An arginine stood on a helix at one edge of the binding site, on a surface it shared with several acidic side chains, two prolines and a phenylalanine. The target was an ASCH domain-containing protein from Microterricola, and the binder was an 80-residue miniprotein that met it with two helices.

Target sequence: MSFPTVDGLRTMELGHPGSSRTFLNDCVLNGTKRATAGLLSEYVDEGEPWEHVGERMVLVDDDTQPLGTIEITRVEETTFAEVTWEFAAAEGEGYADLAEWRSTHVEFWARSGDTVTDDTPVLCIYFDLISRGGVLHPAG

Starting binder: QPPPAARSAAYRRLRRIYERLRRLYALQYQYIESNSSLSAAERQRLYKELRRNYRRLRRRFFALFQALRNAGLLDGDEPQ

Backbone model:
């Protein structure tokens, strides 16, 4: 385990700090956001293991306060070009179509200095919210 | 018999350092976002530098965490 834990669980840090993170966290907490995407290069650069099916994680705000517990349900490596509408809809962020998902994510990653192309590897991660508020201990 | 469930003082201190690192990152990000005197190019450059610096510090923190865990200095209820 390469990350320090919050109450024994790896943290999920959605989006960029500030209001965009608050919006994404609210989407998870209201049940509409059930997926997120990461760049594989970032996992490699940090030496961070991929999420795995059955793993529980703590959704945190910028103060590292626990907002809820999620459980990973599906993990798929793909390329930016091959991200599906099923995934984009599961992100629950109100995309009208895949073109909007693509343009939003180009901008999101460019904001932190990452240039994506069609061949860029992406990890598509699906999850369910299993509790809100306090943190559940890891599943036995 | 009470269970040995409490996290060590060293574990709690490391958790607070991580929280502080993340809070500082968020505050600096907010400063860049709200600074109306920055051009778009300056803002992007500062976001890039901030994120790379945050990732570097977090990686160093995780290396320290791993070293202390391997030395048994974070144990309260971890397996041997």
């Amino acid at each position: 385990m390469s990350f320090p834990t919050v109450d024994g669980l790896r943290t999920m840090e959605l989006g960029h700090p500030g209001s965009s993170r608050t919006f994404l966290n609210d989407c998870v907490l209201n049940g509409t956001k059930r997926a997120t995407a990461g760049l594989l290069s970032e996992y490699v650069d940090e030496g961070e293991p991929w999420e795995h099916v059955g793993e529980r994680m703590v959704l945190v705000d910028d103060d590292t306060q626990p907002l809820g517990t999620i459980e990973i349900t599906r993990v798929e490596e793909t390329t930016f070009a091959e991200v599906t509408w099923e995934f984009a809809a599961a992100e629950g962020e109100g995309y009208a179509d895949l073109a909007e998902w693509r343009s939003t994510h180009v901008e999101f990653w460019a904001r932190s200095g990452d240039t994506v192309t069609d061949d860029t590897p992406v990890l598509c991660i699906y999850f369910d919210l299993i509790s809100r508020g306090g943190v559940l201990h890891p599943a036995g | 018999q009470p269970p040995p469930a409490a996290r060590s003082a060293a574990y709690r201190r490391l958790r607070r350092i991580y929280e502080r690192l993340r809070r500082l990152y968020a505050l600096q990000y907010q400063y860049i976002e709200s600074n109306s005197s920055l051009s778009a190019a300056e803002r992007q450059r500062l976001y890039k530098e901030l994120r790379r610096n945050y990732r570097r510090l977090r990686r160093r923190f995780f290396a320290l965490f791993q070293a202390l865990r391997n030395a048994g200095l974070l144990d309260g209820d971890e397996p041997q």

All structures and binding outcomes here were computed, and none was measured. Each mutant was built on the working design, the best binder so far, and compared with it. Residues are the binder's unless marked as the target's.

## Mutant 1: position 23

Under p.Arg23His, predicted affinity for the target went down. Arg23, on helix 1, had formed a salt bridge with target Asp63, whereas histidine offered a hydrogen bond. Shorter and mostly neutral, it was probably a poorer partner for the carboxylate.

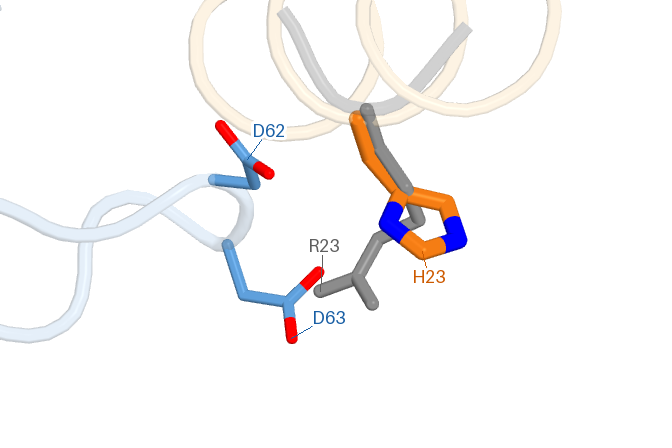
The p.Arg23His swap beside target Asp62 and Asp63, with the old side chain gray, the new one orange and target residues blue. These views use one predicted model apiece and draw its polar contacts as dashes; the description keeps to bonds found in a majority of the models.

## Mutant 2: position 23 again

What p.Arg23Asn did was reduce predicted binding sharply. Asparagine lacks the charge and reach with which arginine had met target Asp63. The mutant could not be placed reliably on the target, so its contacts remained unknown.

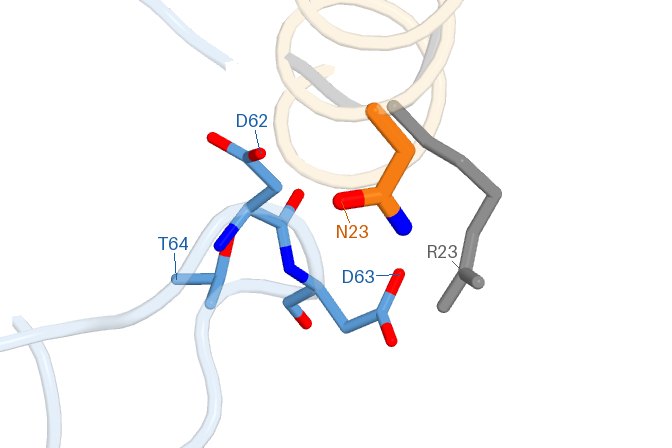
The p.Arg23Asn swap, laid onto the earlier pose, near target Asp62, Asp63 and Thr64.

## Mutant 3: positions 18, 29 and 66

With p.Tyr18Gln, p.Tyr29Thr and p.Gln66Tyr, modelled binding suffered. The binder sat differently, and Gln18 met target Asp63, where Tyr18 had hydrogen-bonded to target Thr11 and Glu13. The small Thr29 lost the tyrosine's hold on target His16, Pro17 and Arg111. On helix 2, Tyr66 settled against target Thr5, Val6 and Asp7, apparently without making up the difference.

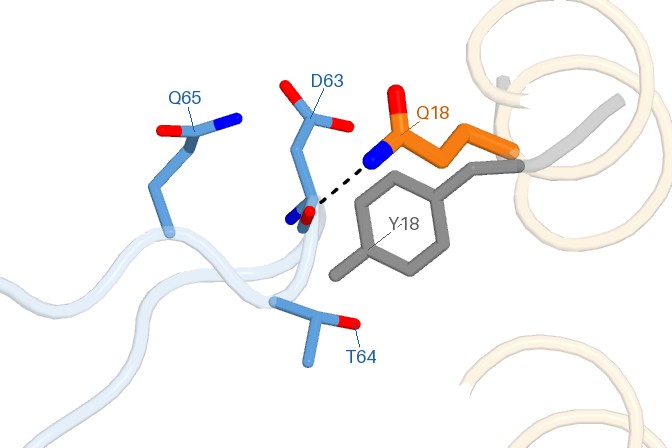
The p.Tyr18Gln swap near target Asp63, Thr64 and Gln65, with the old binder laid onto the new pose.

## Mutant 4: positions 18, 22 and 23

Together, p.Tyr18Lys, p.Arg22Lys and p.Arg23Asn were expected to weaken the complex. Tyr18 and Arg22 had both engaged target Glu13. In a different pose, both lysines went to target Asp63 instead, Lys22 through a salt bridge, while Asn23 had no lasting partner. Keeping a positive charge at 22 had not preserved the original arrangement.

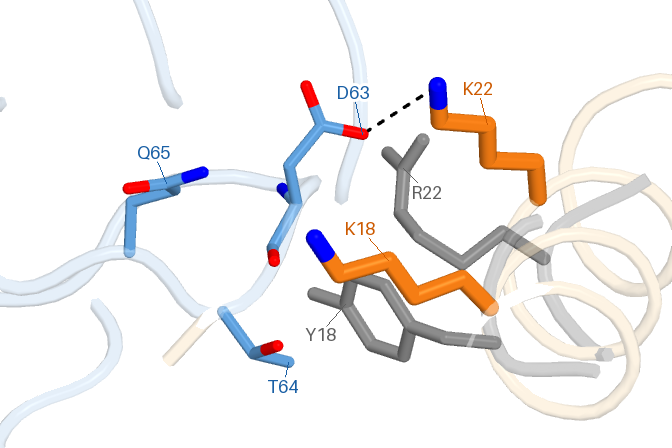
The p.Arg22Lys and p.Tyr18Lys swaps near target Asp63, Thr64 and Gln65, with the old binder laid onto the new pose.

## Mutant 5: positions 22, 23 and 48

Applied to this binder, p.Arg22Lys, p.Arg23Gln and p.Lys48Tyr yielded a much looser predicted complex. The arginines had paired with target Glu13 and Asp63, and Lys48 had rested on target Gly113. No trustworthy pose emerged to show what replaced those contacts.

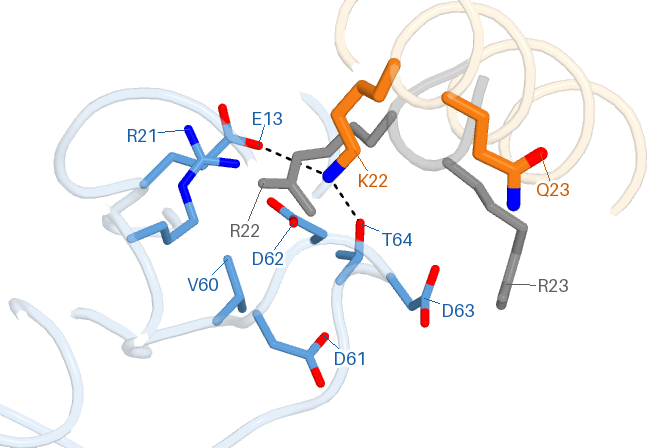
The p.Arg22Lys and p.Arg23Gln swaps near target Glu13, Arg21 and Val60 through Thr64.

## Mutant 6: positions 48, 51 and 79

Under p.Lys48Asn, p.Arg51Asn and p.Pro79Gly, computed affinity went up. On helix 2, Asn51 traded a salt bridge with target Glu42 for a hydrogen bond to the backbone of target Arg111. Asn48 only grazed target Gly113, and loop position 79 still made no steady contact.

The binder shifted, bringing Ala26 onto target Pro17 and Tyr29 against target Arg111, although Tyr18, Tyr47 and Tyr54 lost hydrogen bonds. The new packing may have outweighed those losses. This mutant became the working design.

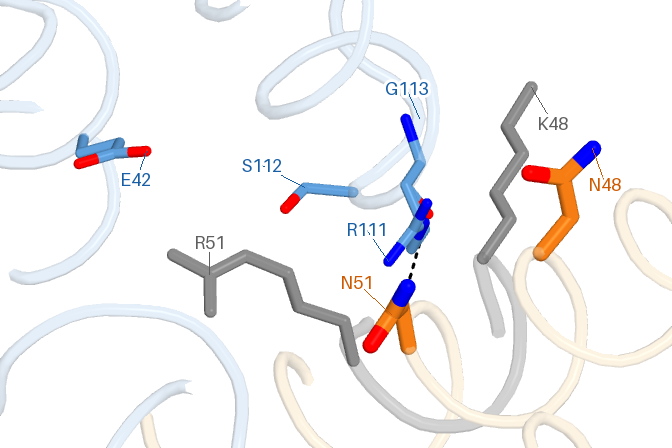
The p.Arg51Asn and p.Lys48Asn swaps with target Glu42, Arg111, Ser112 and Gly113.

## Mutant 7: positions 19, 30 and 48

What p.Glu19Ile, p.Gln30Arg and p.Asn48Arg did was boost predicted binding. Ile19 kept the contact with target Thr64 while removing a negative charge near an acidic loop. Arg30 stayed against target Gly18 and added a salt bridge to target Asp62. The long Arg48 reached target Arg111 and the backbone of target Ala110 as the pose shifted again. Better charge matching plausibly helped, though no swap was tested alone. All three were carried forward.

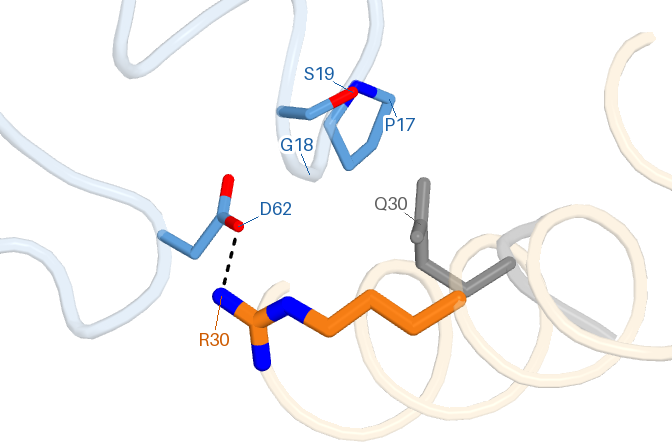
The p.Gln30Arg swap with target Pro17, Gly18, Ser19 and Asp62.

## Mutant 8: positions 1 and 29

As for p.Gln1Ile and p.Tyr29Trp, modelled binding was essentially unaffected. Tryptophan kept the packing against target His16 and Pro17, and it leaned on target Arg111 instead of hydrogen-bonding to it, suggesting that another aromatic ring could serve here. Position 1 left target Ala139 and merely brushed target Asp7. Neither swap was kept.

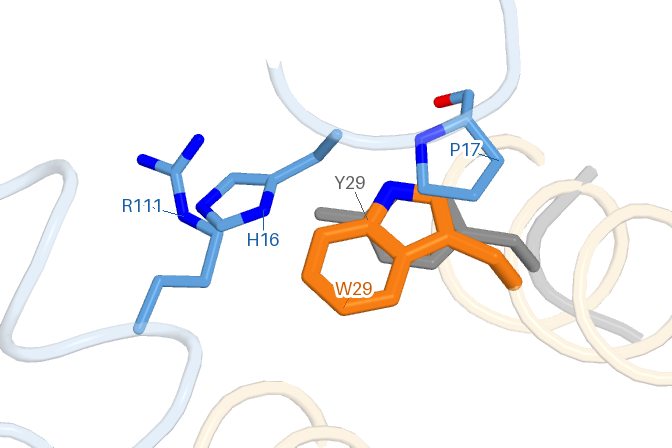
The p.Tyr29Trp swap with target His16, Pro17 and Arg111.

## Mutant 9: positions 23 and 33

The pair p.Arg23Ser and p.Glu33Lys was expected to weaken the complex greatly. It removed the side chains that had bonded to target Asp63 and Ser19, and no dependable pose remained. The result fitted earlier losses at 23, but the charge reversal at 33 may also have contributed.

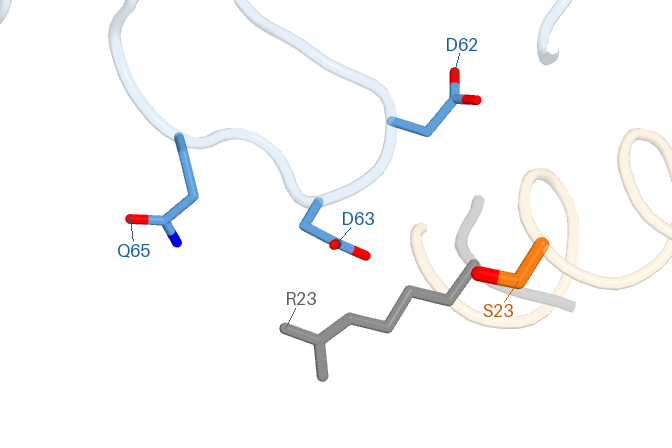
The p.Arg23Ser swap near target Asp62, Asp63 and Gln65.

## Mutant 10: positions 14 and 29

Introducing p.Leu14Met and p.Tyr29Lys yielded a far looser binder in the prediction. Met14 scarcely reached target Phe3, against which leucine had packed. Lys29 gave up target His16, Pro17 and Arg111 for a glancing contact with target Ser20. A flexible cation was probably a poor substitute for a ring beside the target's arginine.

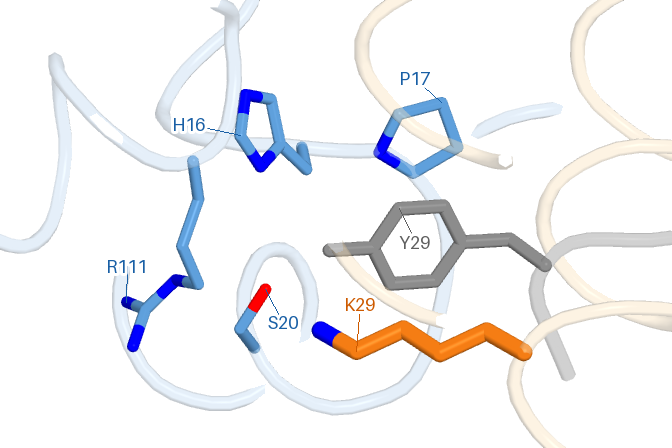
The p.Tyr29Lys swap with target His16, Pro17, Ser20 and Arg111.

## Mutant 11: position 26

Under p.Ala26Ile, predicted affinity fell. Isoleucine touched target Pro17 and Asp62 just as alanine had, but elsewhere on helix 1, Arg7, Tyr11 and Ile19 lost contacts. The branched side chain may have propped the helix away from the surface.

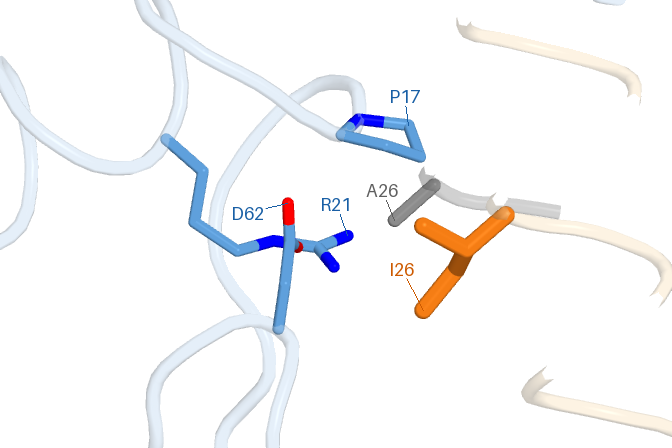
The p.Ala26Ile swap with target Pro17, Arg21 and Asp62.

## Mutant 12: positions 18, 48 and 74

What p.Tyr18Glu, p.Arg48Met and p.Leu74Phe did was reduce computed binding. Glu18 retained target Pro4 but lost the tyrosine's contacts with target Phe3 and Glu13, perhaps repelled by the latter. Met48 moved from target Ala110 and Arg111 to target Gly113, and Phe74, in a loop, lost leucine's contact with target Met1. Any of these changes could have mattered.

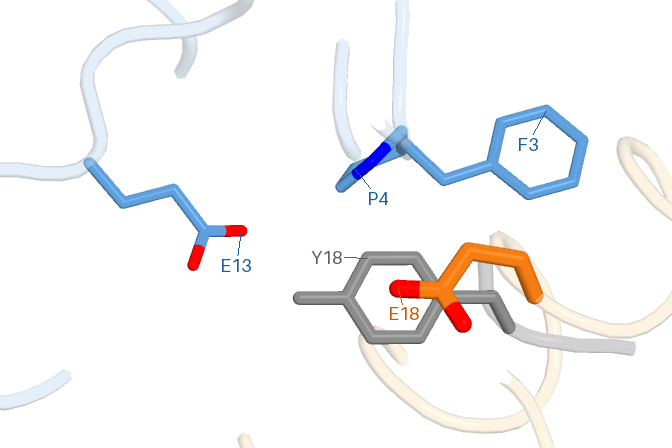
The p.Tyr18Glu swap with target Phe3, Pro4 and Glu13.

## Mutant 13: position 44

With p.Gln44Glu, modelled binding improved. Gln44, on helix 2, had hardly touched target Arg111, but glutamate formed a salt bridge with it. Because the two side chains are nearly the same size, the added charge was the likely cause. Glu44 joined the working design.

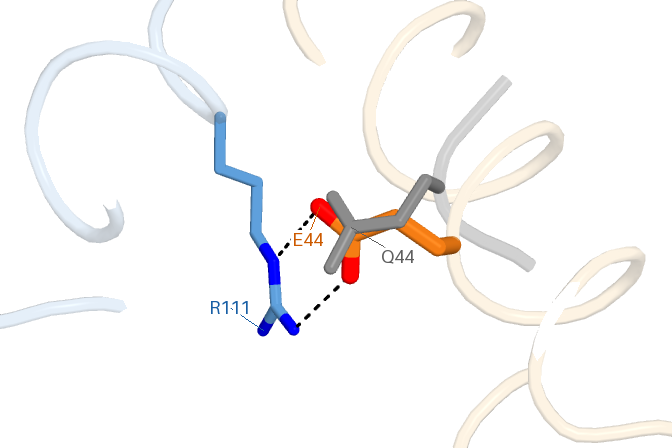
The p.Gln44Glu swap beside target Arg111.

## Mutant 14: position 30

The swap p.Arg30Glu was expected to leave the complex about as stable as before. Glutamate still lay against target Gly18, but the salt bridge to target Asp62 gave way to neighboring negative charges. The contacts did not explain why this cost so little. The working design kept Arg30.

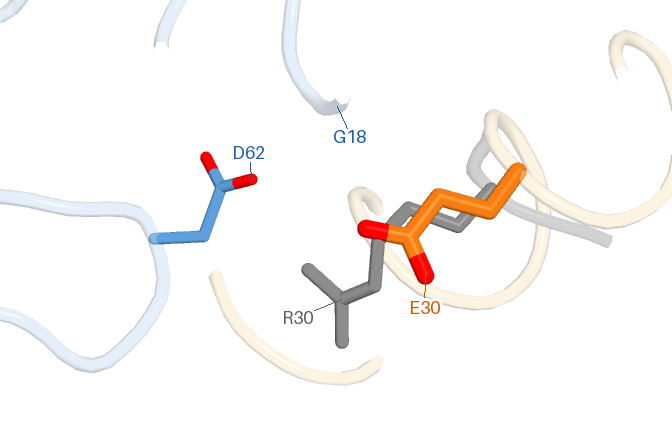
The p.Arg30Glu swap with target Gly18 and Asp62.

## Mutant 15: positions 23, 25 and 47

Applied together, p.Arg23Lys, p.Tyr25Phe and p.Tyr47Trp yielded a binder predicted to be much looser. Lys23 touched target Asp63 without arginine's salt bridge or backbone hydrogen bond. Phe25 lost the contact with target Pro17, while the larger Trp47 added target His16 to its packing against target Arg111. Each swap was chemically conservative, yet the combination was costly.

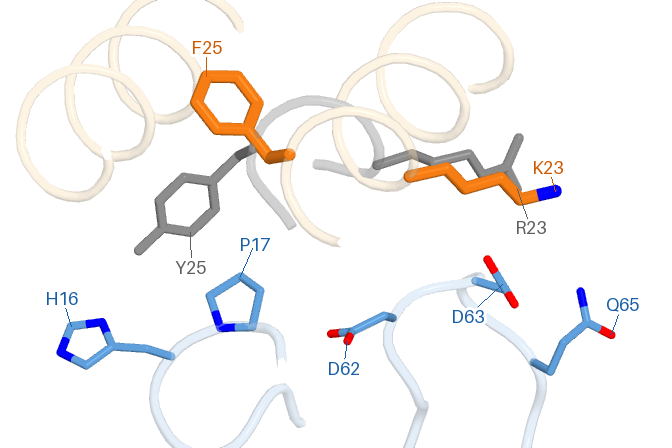
The p.Arg23Lys and p.Tyr25Phe swaps near target His16, Pro17, Asp62 and Asp63.

## Mutant 16: positions 11, 23 and 26

Under p.Tyr11Gln, p.Arg23Lys and p.Ala26Phe, computed affinity went down. Gln11 lost the ring's contact with target Phe3, and Lys23 no longer held target Asp63. Phe26 kept alanine's partners, but Ile19 parted from target Thr64, as it had with Ile26. Bulk at 26 may again have disturbed how the helix sat.

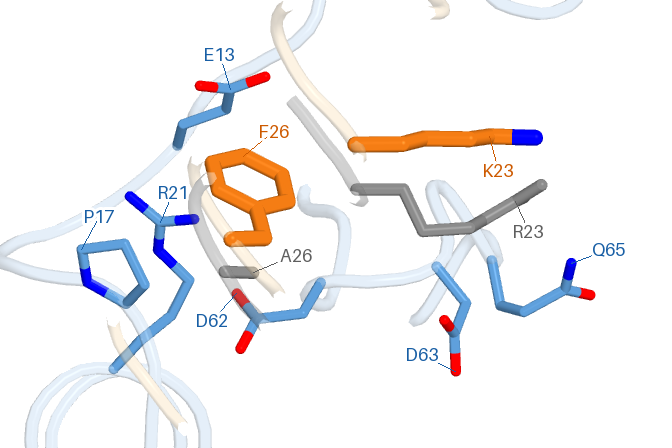
The p.Ala26Phe and p.Arg23Lys swaps near target Pro17, Arg21, Asp62 and Asp63.

## Mutant 17: positions 22, 23 and 33

What p.Arg22Tyr, p.Arg23Asn and p.Glu33Asn did was cut predicted binding severely. Tyr22 hydrogen-bonded to target Arg21 and Asp62 but forfeited the salt bridge with target Glu13. The short asparagines only skimmed target Asp63 and Ser19, where their predecessors had bonded. Stripping two positive charges from a helix facing acidic residues probably hurt.

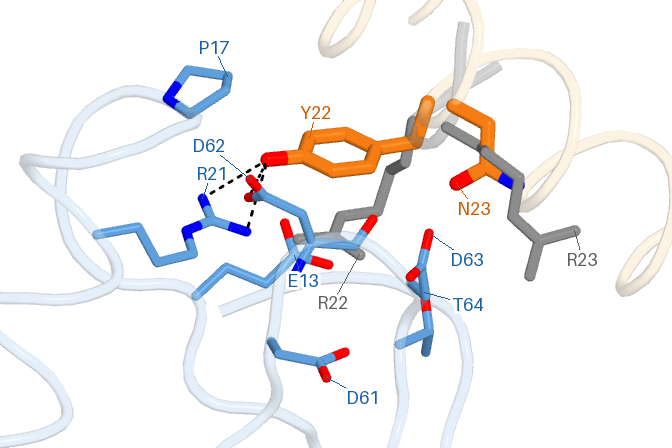
The p.Arg22Tyr and p.Arg23Asn swaps near target Glu13, Arg21, Asp62 and Asp63.

## Mutant 18: positions 15 and 66

In the case of p.Arg15Asn and p.Gln66His, modelled binding improved. Asn15 preserved a hydrogen bond to the backbone of target Thr5 while moving its packing from target Phe3 to Pro4. His66 kept glutamine's bond to the backbone of target Glu46 and added hydrogen bonds to target Gly47 and Glu48. Its ring, able to both pack and hydrogen-bond, may have suited this acidic turn.

Elsewhere, Leu14 gained contact with target Phe3, while Arg22 lost hydrogen bonds and Arg23 exchanged its salt bridge with target Asp63 for packing. Both swaps were kept, and their effects were not separated.

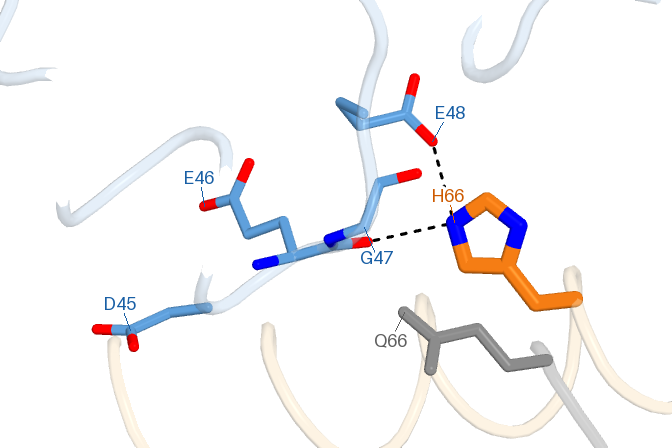
The p.Gln66His swap with target Asp45, Glu46, Gly47 and Glu48.

## Mutant 19: positions 25 and 47

Together, p.Tyr25Phe and p.Tyr47Trp were expected to weaken the complex greatly. Phe25 again let go of target Pro17, and Trp47 again spread onto target His16. Tyr29 lost its contacts with target His16 and Arg111, possibly displaced by the larger ring. The pair was therefore damaging even with Arg23 intact, although neither swap could be blamed alone.

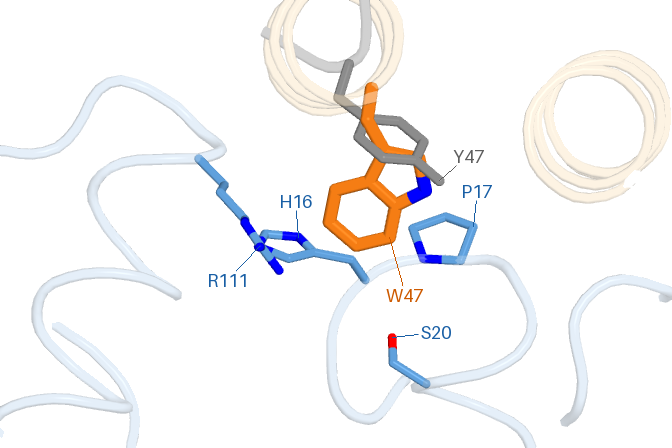
The p.Tyr47Trp swap with target His16, Pro17, Ser20 and Arg111.

## The resulting design

Mutant 18 was the best overall, with predicted binding far better than the starting binder's. It carried p.Arg15Asn, p.Glu19Ile, p.Gln30Arg, p.Gln44Glu, p.Lys48Arg, p.Arg51Asn, p.Gln66His and p.Pro79Gly.

Final binder: QPPPAARSAAYRRLNRIYIRLRRLYALQYRYIESNSSLSAAERERLYRELNRNYRRLRRRFFALFHALRNAGLLDGDEGQ

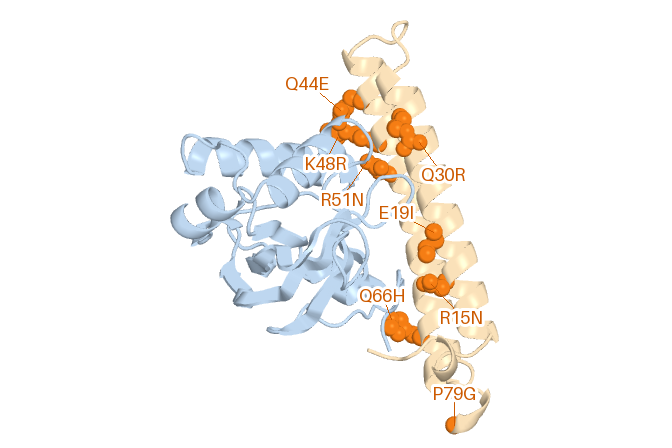
The final complex, with the target pale blue, the binder pale orange and side chains that differ from the start as orange spheres.

The predictions favored a binder that surrounded target Arg111, with a carboxylate at 44, tyrosines at 29 and 47, and support from Arg48 and Asn51. Glu44 was the only gain traced to a single swap. They also favored arginines at 22 and 23, facing target Glu13 and Asp63. Every mutant that replaced either fared worse, though 22 was never changed alone and the salt bridge at 23 was not indispensable. Charge at 30 mattered little.

At the other end of the interface, Tyr11, Leu14, Tyr18, Phe62 and Phe65 gave target Phe3 a hydrophobic surround, while Asn15 and His66 supplied hydrogen bonds to the target's backbone. The predictions argued against bulk at 26 and, on the evidence of combined swaps, against losing the aromatic rings at 18 and 29 or pairing Phe25 with Trp47.